Interviewer: The target is a DUF4176 domain-containing protein from Enorma: MVKIDAWLPVGSVVHIEGDDGLVAVTGYMQQDAGSGRLWDYVGVPYPMGWQGPGKDVMFDRESVDCLYYVGMQDEDSVRMLDMLTATEPAYYQAKYETRTELGLPVDDVKARLAACKARRS

The starting design is a 76-residue minibinder: GIVEVEVEIKSGDDEIIAHVIYDKDAKGTVFAFLIVRHSVNGKRKPFVFSAWFDSPEEEVVKREAIEFVLKEYGLN

This is the structural model for those sequences.
Amino acid sequence: MVKIDAWLPVGSVVHIEGDDGLVAVTGYMQQDAGSGRLWDYVGVPYPMGWQGPGKDVMFDRESVDCLYYVGMQDEDSVRMLDMLTATEPAYYQAKYETRTELGLPVDDVKARLAACKARRS
Amino acid sequence: GIVEVEVEIKSGDDEIIAHVIYDKDAKGTVFAFLIVRHSVNGKRKPFVFSAWFDSPEEEVVKREAIEFVLKEYGLN
């Protein structure tokens, strides 16, 4: 399966492994207040949109198995994606620490950290 | 371009280090990610925040990031 490595713009529509429907990307690098888990994306059900508190879909980049639509790309979108890329080292280190403390799998996060470090050197 | 600055806050037993990522070339207010580690006697989960600061000038970003973190953690 081909993984999508690029951060997707807000408004992109994807399918996530194990989900019944589609999700529209609305945000990035979200922390679940209850568990403390860090999630790469947050989205809303497509096409229904935002359905109130607790209906958001949080998911990781690795969970995306199909891309249906790429959101609007302009100078502002590119800058946001560049910001996300620049944030990755600190973000994935925090995500690694959080997942380790919760006893969750860390293989994907370790791979992301290794990739970040290779890009910076 | 996109830059990262680090701020450190120590208040009693609390030690906080925040990495602040923002676009130094933004016009007017600037959006930032903050990756924050709060340690009290060695153990604390990292937290991720985002915020808008009044200006991309580094001194403004650092000052407002410190204010943001102090408020979030209830410190003086």

How does it sit?

Designer: It lays a beta sheet across a helical face of the target. Binder I2, H19, I21, F31, F33 and I35 cover the stretch from target M80 to Y91, and binder R37 forms a salt bridge with target E97. Binder P46 and V48 make backbone hydrogen bonds to target Q31. Every structure and outcome here is a computed prediction rather than a measurement.

Interviewer: What does the first round, I2Y/I35D/R37I, do?

Designer: Computed binding goes down sharply, and no reliable pose emerges. Binder I35 loses its nonpolar side chain beside target T87, A90 and Y91, the charge that pairs with target E97 disappears, and position 2 grows beside target M83. Any of these could contribute. The start remains the template, the design we mutate.

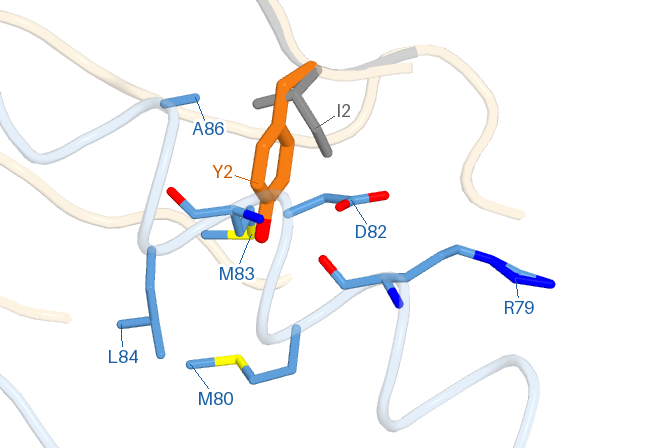
I2Y laid onto the earlier pose, with the old side chain gray, the new one orange and target residues, including D82, M83 and A86, blue. These views use one predicted model apiece and draw its polar contacts as dashes; the discussion ignores those that don't recur across predictions.

Interviewer: And F47S?

Designer: It is predicted to bind far better. The phenylalanine rests against target Q31, whereas serine hydrogen-bonds to it. A small polar group probably suits that glutamine better than a large ring does. This becomes the template.

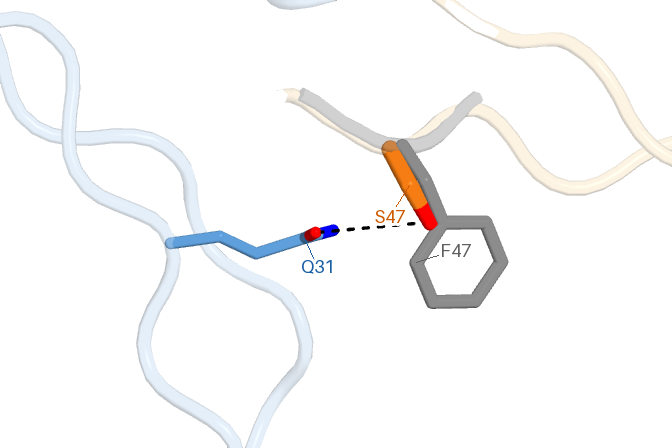
F47S beside target Q31.

Interviewer: What about E4N/F33L/R37P?

Designer: Predicted affinity increases, and all three mutations carry forward. Binder position 4 only grazes the target either way. Leucine keeps target M83 and T87 but gives up M29, M80 and L84. Proline trades the salt bridge for packing against target A90, Q93 and A94, while binder D23 gains a salt bridge to target R79. The credit can't be assigned to any one mutation.

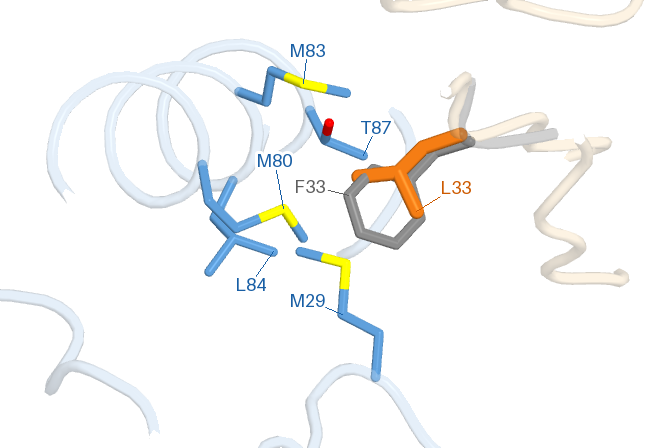
F33L among target M29, M80, M83, L84 and T87.

Interviewer: How does D23E/F31N/L33K fare?

Designer: It is far inferior by the score and can't be placed with confidence. In the template, binder F31 and L33 cover target M83, and F31 also reaches M80. Polar or charged replacements plausibly suit those methionines poorly, though lengthening binder D23 might also disturb its pairing with target R79.

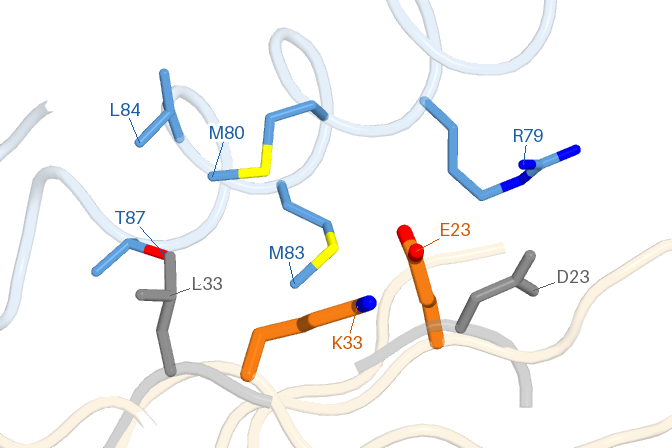
L33K and D23E laid onto the earlier pose, near target R79, M83 and T87.

Interviewer: What happens with P37F?

Designer: Computed binding goes up, so the template takes it. The ring lies along target Q93, A94 and E97, probably covering that helix more fully than proline. Binder I35 regains target Y91 and binder R44 pairs with target E97, although some contacts lapse, including binder L33 with target T87.

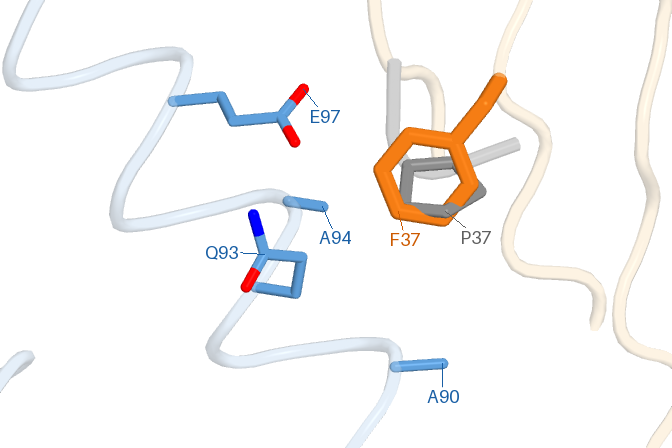
P37F near target A90, Q93, A94 and E97, with the old binder laid onto the new pose.

Interviewer: And N4F/I35Y/P46Q?

Designer: That is expected to be a much weaker binder, with no dependable pose. Binder N4 has no lasting contact to lose, but I35 sits against target T87, A90 and Y91, and binder P46 against target A94. Larger side chains may crowd those sites, though this round can't separate their effects.

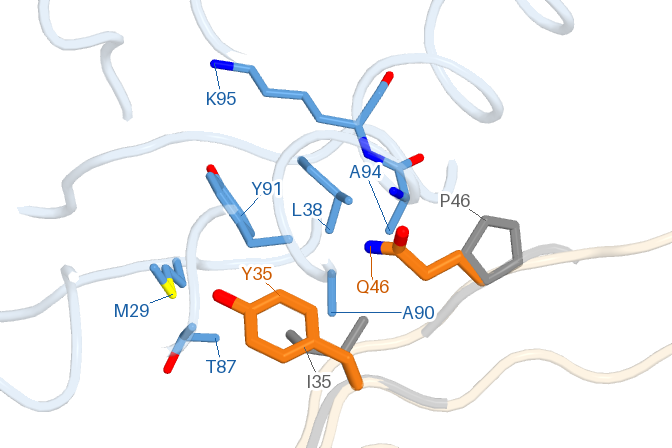
P46Q and I35Y laid onto the earlier pose, near target T87, Y91 and A94.

Interviewer: What comes of I21R/L33K/S47E?

Designer: Predicted affinity decreases steeply, and the placement is uncertain. Binder I21 and L33 both touch target M83, so I suspect charges are unwelcome on that nonpolar patch. Binder S47 only brushes target Q31 in this template, but its mutation could matter too.

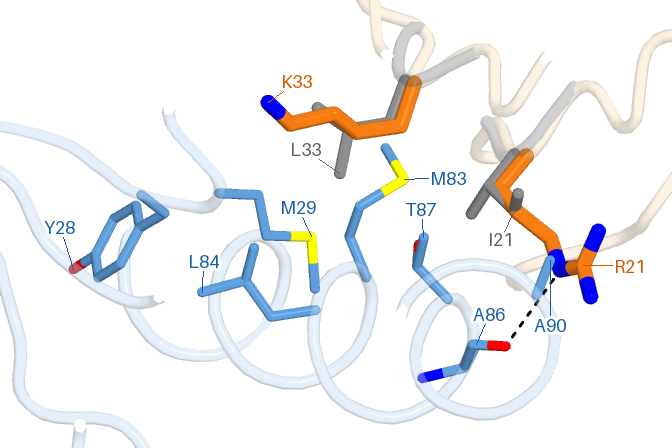
L33K and I21R near target M83, A86 and T87.

Interviewer: How about D14H/V40Y/P46A?

Designer: Computed binding is about the same, so the template stays. Binder positions 14 and 40 make no persistent contact before or after. Alanine keeps proline's backbone hydrogen bond to target Q31 and its contact with A94, suggesting that the proline ring is dispensable.

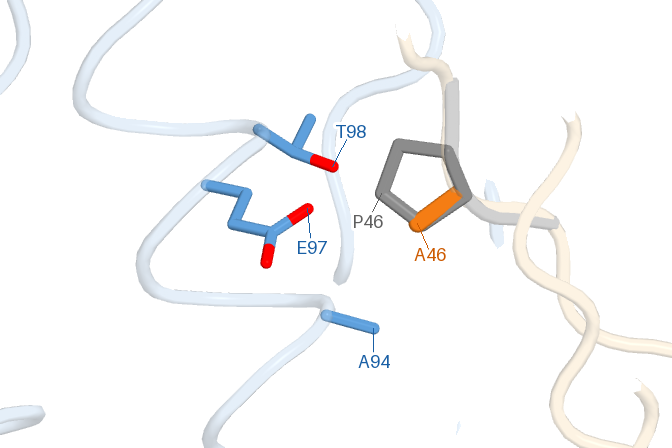
P46A beside target A94, E97 and T98.

Interviewer: What does H19R do?

Designer: It is predicted to bind much worse. Histidine leans on target A90, while arginine finds no stable partner, and binder I21 loses target M83. A compact ring seems to fit against the small alanine better than a long, flexible, charged chain.

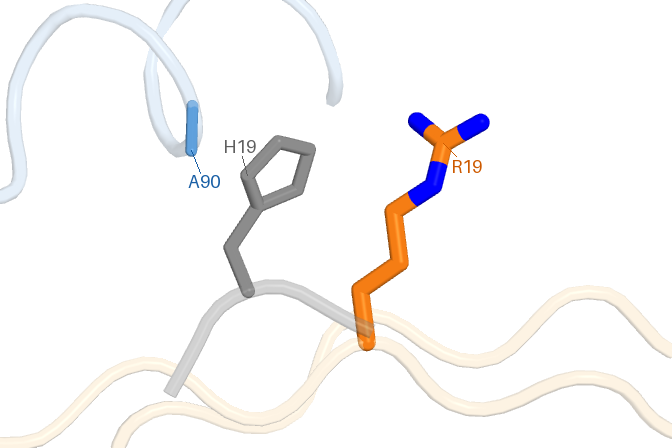
H19R beside target A90.

Interviewer: And P46W?

Designer: By the score, it is far inferior. Tryptophan retains target Q31 and A94 and even adds packing and a hydrogen bond with E97. However, binder F37 loses target Q93 and A94, and binder I21 loses target M83. The bulky ring apparently makes its contacts at the expense of others.

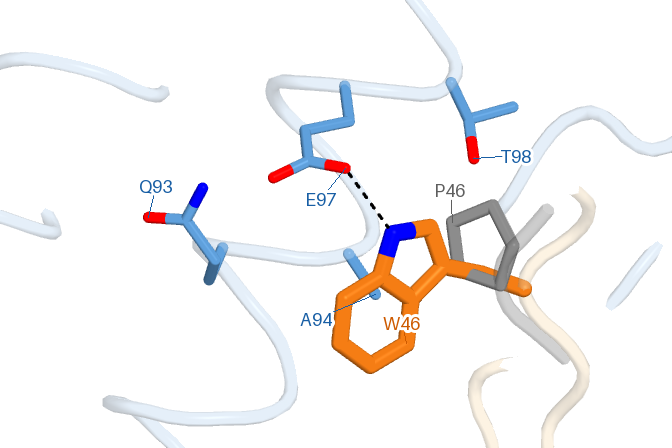
P46W near target Q93, A94, E97 and T98.

Interviewer: Where does F37E land?

Designer: Computed binding goes down. The ring's packing along target Q93, A94 and E97 is gone, and a negative charge now sits close to E97. Lost coverage and repulsion are both likely costs.

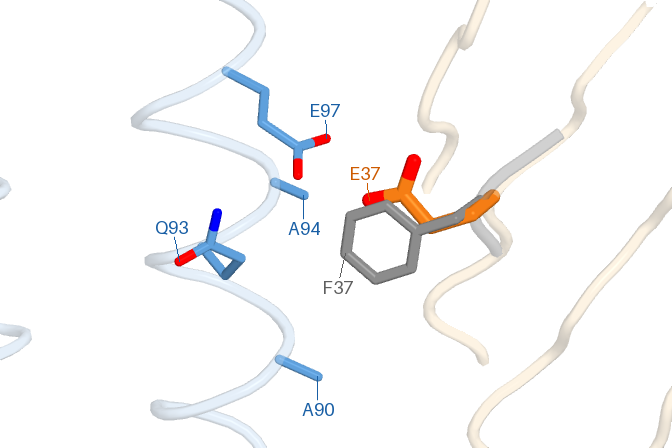
F37E near target Q93, A94 and E97.

Interviewer: What about I2V?

Designer: Predicted affinity is essentially unchanged. Valine still reaches target D82 and M83, so isoleucine's extra carbon appears to add little. The template keeps I2.

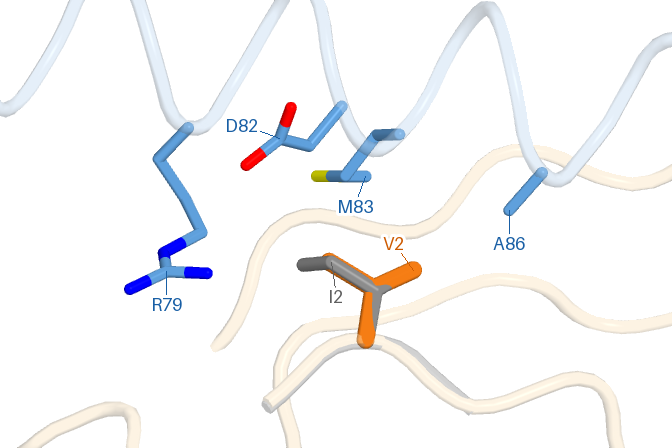
I2V beside target D82 and M83.

Interviewer: And the round with F31H?

Designer: It is about level by the score and isn't carried forward. Histidine touches target M80 and M83 as phenylalanine does, and binder L33 picks up target M80. A more polar ring seems acceptable while it still covers the methionines.

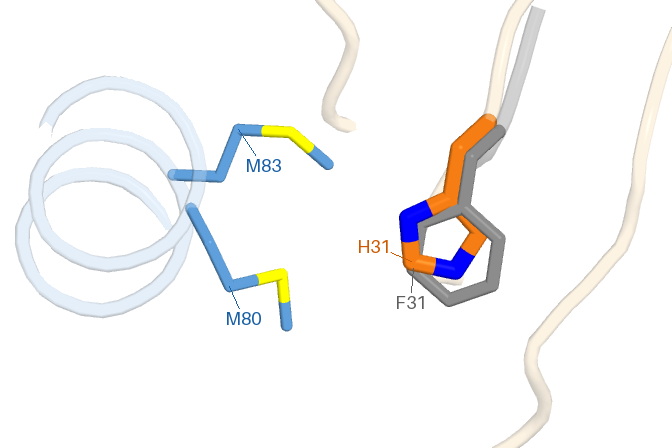
F31H beside target M80 and M83.

Interviewer: How does I35F fare?

Designer: It is expected to be a far weaker binder. Phenylalanine keeps target T87, A90 and Y91 and adds M29, while binder L33 regains target T87. The contacts don't explain the drop, though the ring may fit less comfortably than isoleucine.

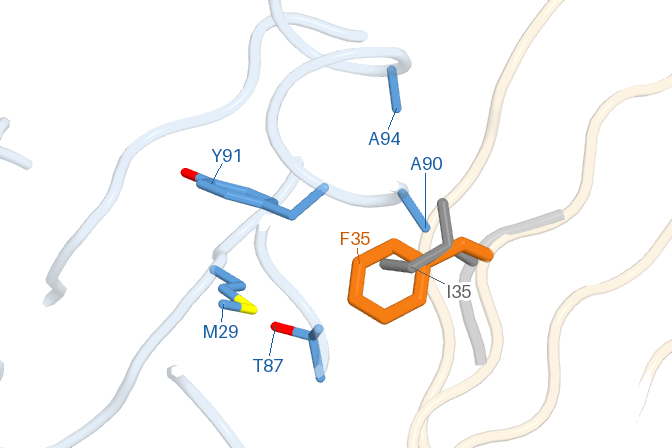
I35F among target M29, T87, A90 and Y91.

Interviewer: What happens with P46V?

Designer: Predicted affinity decreases greatly. The backbone hydrogen bond to target Q31 and the contact with A94 both persist, so the cause isn't evident. Since alanine is tolerated, valine's branching next to the backbone may be awkward here.

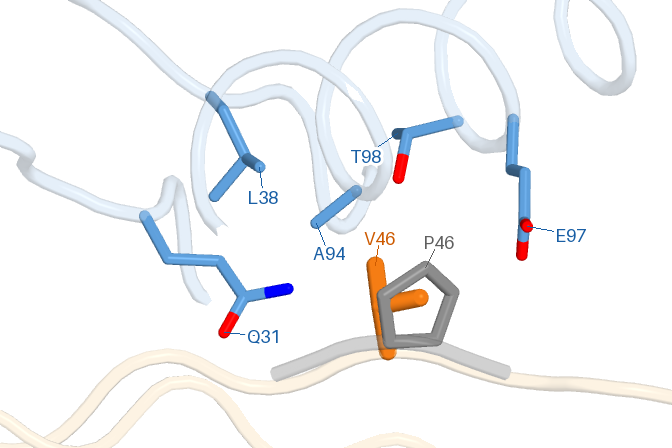
P46V near target Q31, L38 and A94.

Interviewer: And F37V?

Designer: This variant is predicted to bind worse. Valine holds none of the ring's contacts with target Q93, A94 and E97, presumably because it is too short, and binder I21 comes away from target M83.

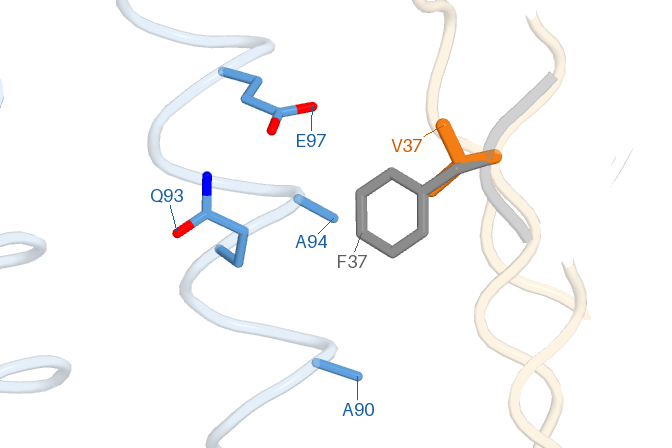
F37V near target Q93, A94 and E97.

Interviewer: What about F37R?

Designer: Computed binding goes down a long way. Arginine restores the starting salt bridge with target E97 but gives up the ring's packing. Since both charges do worse than phenylalanine here, covering the helix appears to matter more than pairing charges.

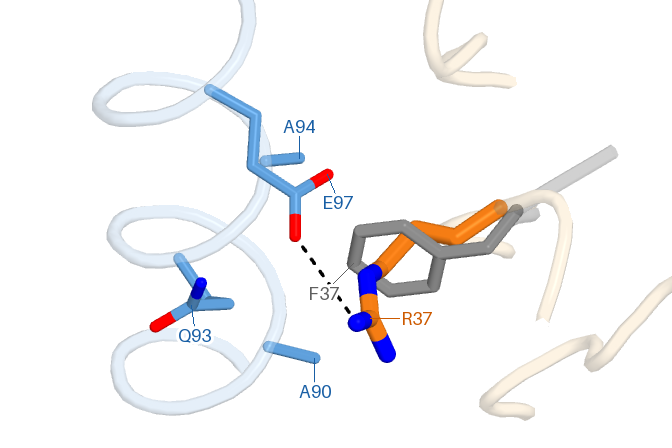
F37R near target Q93, A94 and E97.

Interviewer: Which design ranks highest overall?

Designer: The one carrying E4N/F33L/R37F/F47S, which has a confidently modelled interface and is predicted to bind far better than the start: GIVNVEVEIKSGDDEIIAHVIYDKDAKGTVFALLIVFHSVNGKRKPSVFSAWFDSPEEEVVKREAIEFVLKEYGLN

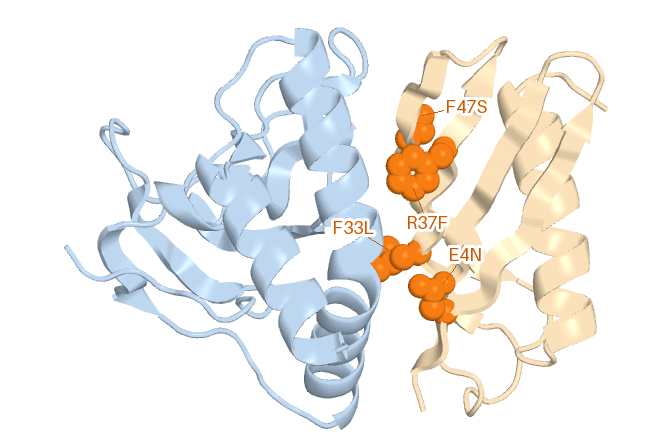
The whole final complex, with the target pale blue, the binder pale orange and side chains that differ from the start as orange spheres.

Interviewer: So what does this target want from a binder?

Designer: The predictions favor a mostly nonpolar sheet face over target M80, M83, T87, A90 and Y91. That means aliphatic side chains at binder positions 2, 21, 33 and 35, histidine at 19 and a ring at 31, with valine tolerated at 2 and histidine at 31. Phenylalanine is preferred at binder 37, along target Q93, A94 and E97.

Near target Q31, they favor proline or alanine at binder 46 and serine at 47, with backbone hydrogen bonds from 46 and 48, and binder V48 against target M29 and L38. Salt bridges flank the patch, from binder D23 to target R79 and binder R44 to target E97.

They disfavor arginine at binder 19, phenylalanine at 35, valine or tryptophan at 46, and valine or either charge at 37. Charges at 21, 33 and 35 also look risky, although that evidence comes only from combined mutations.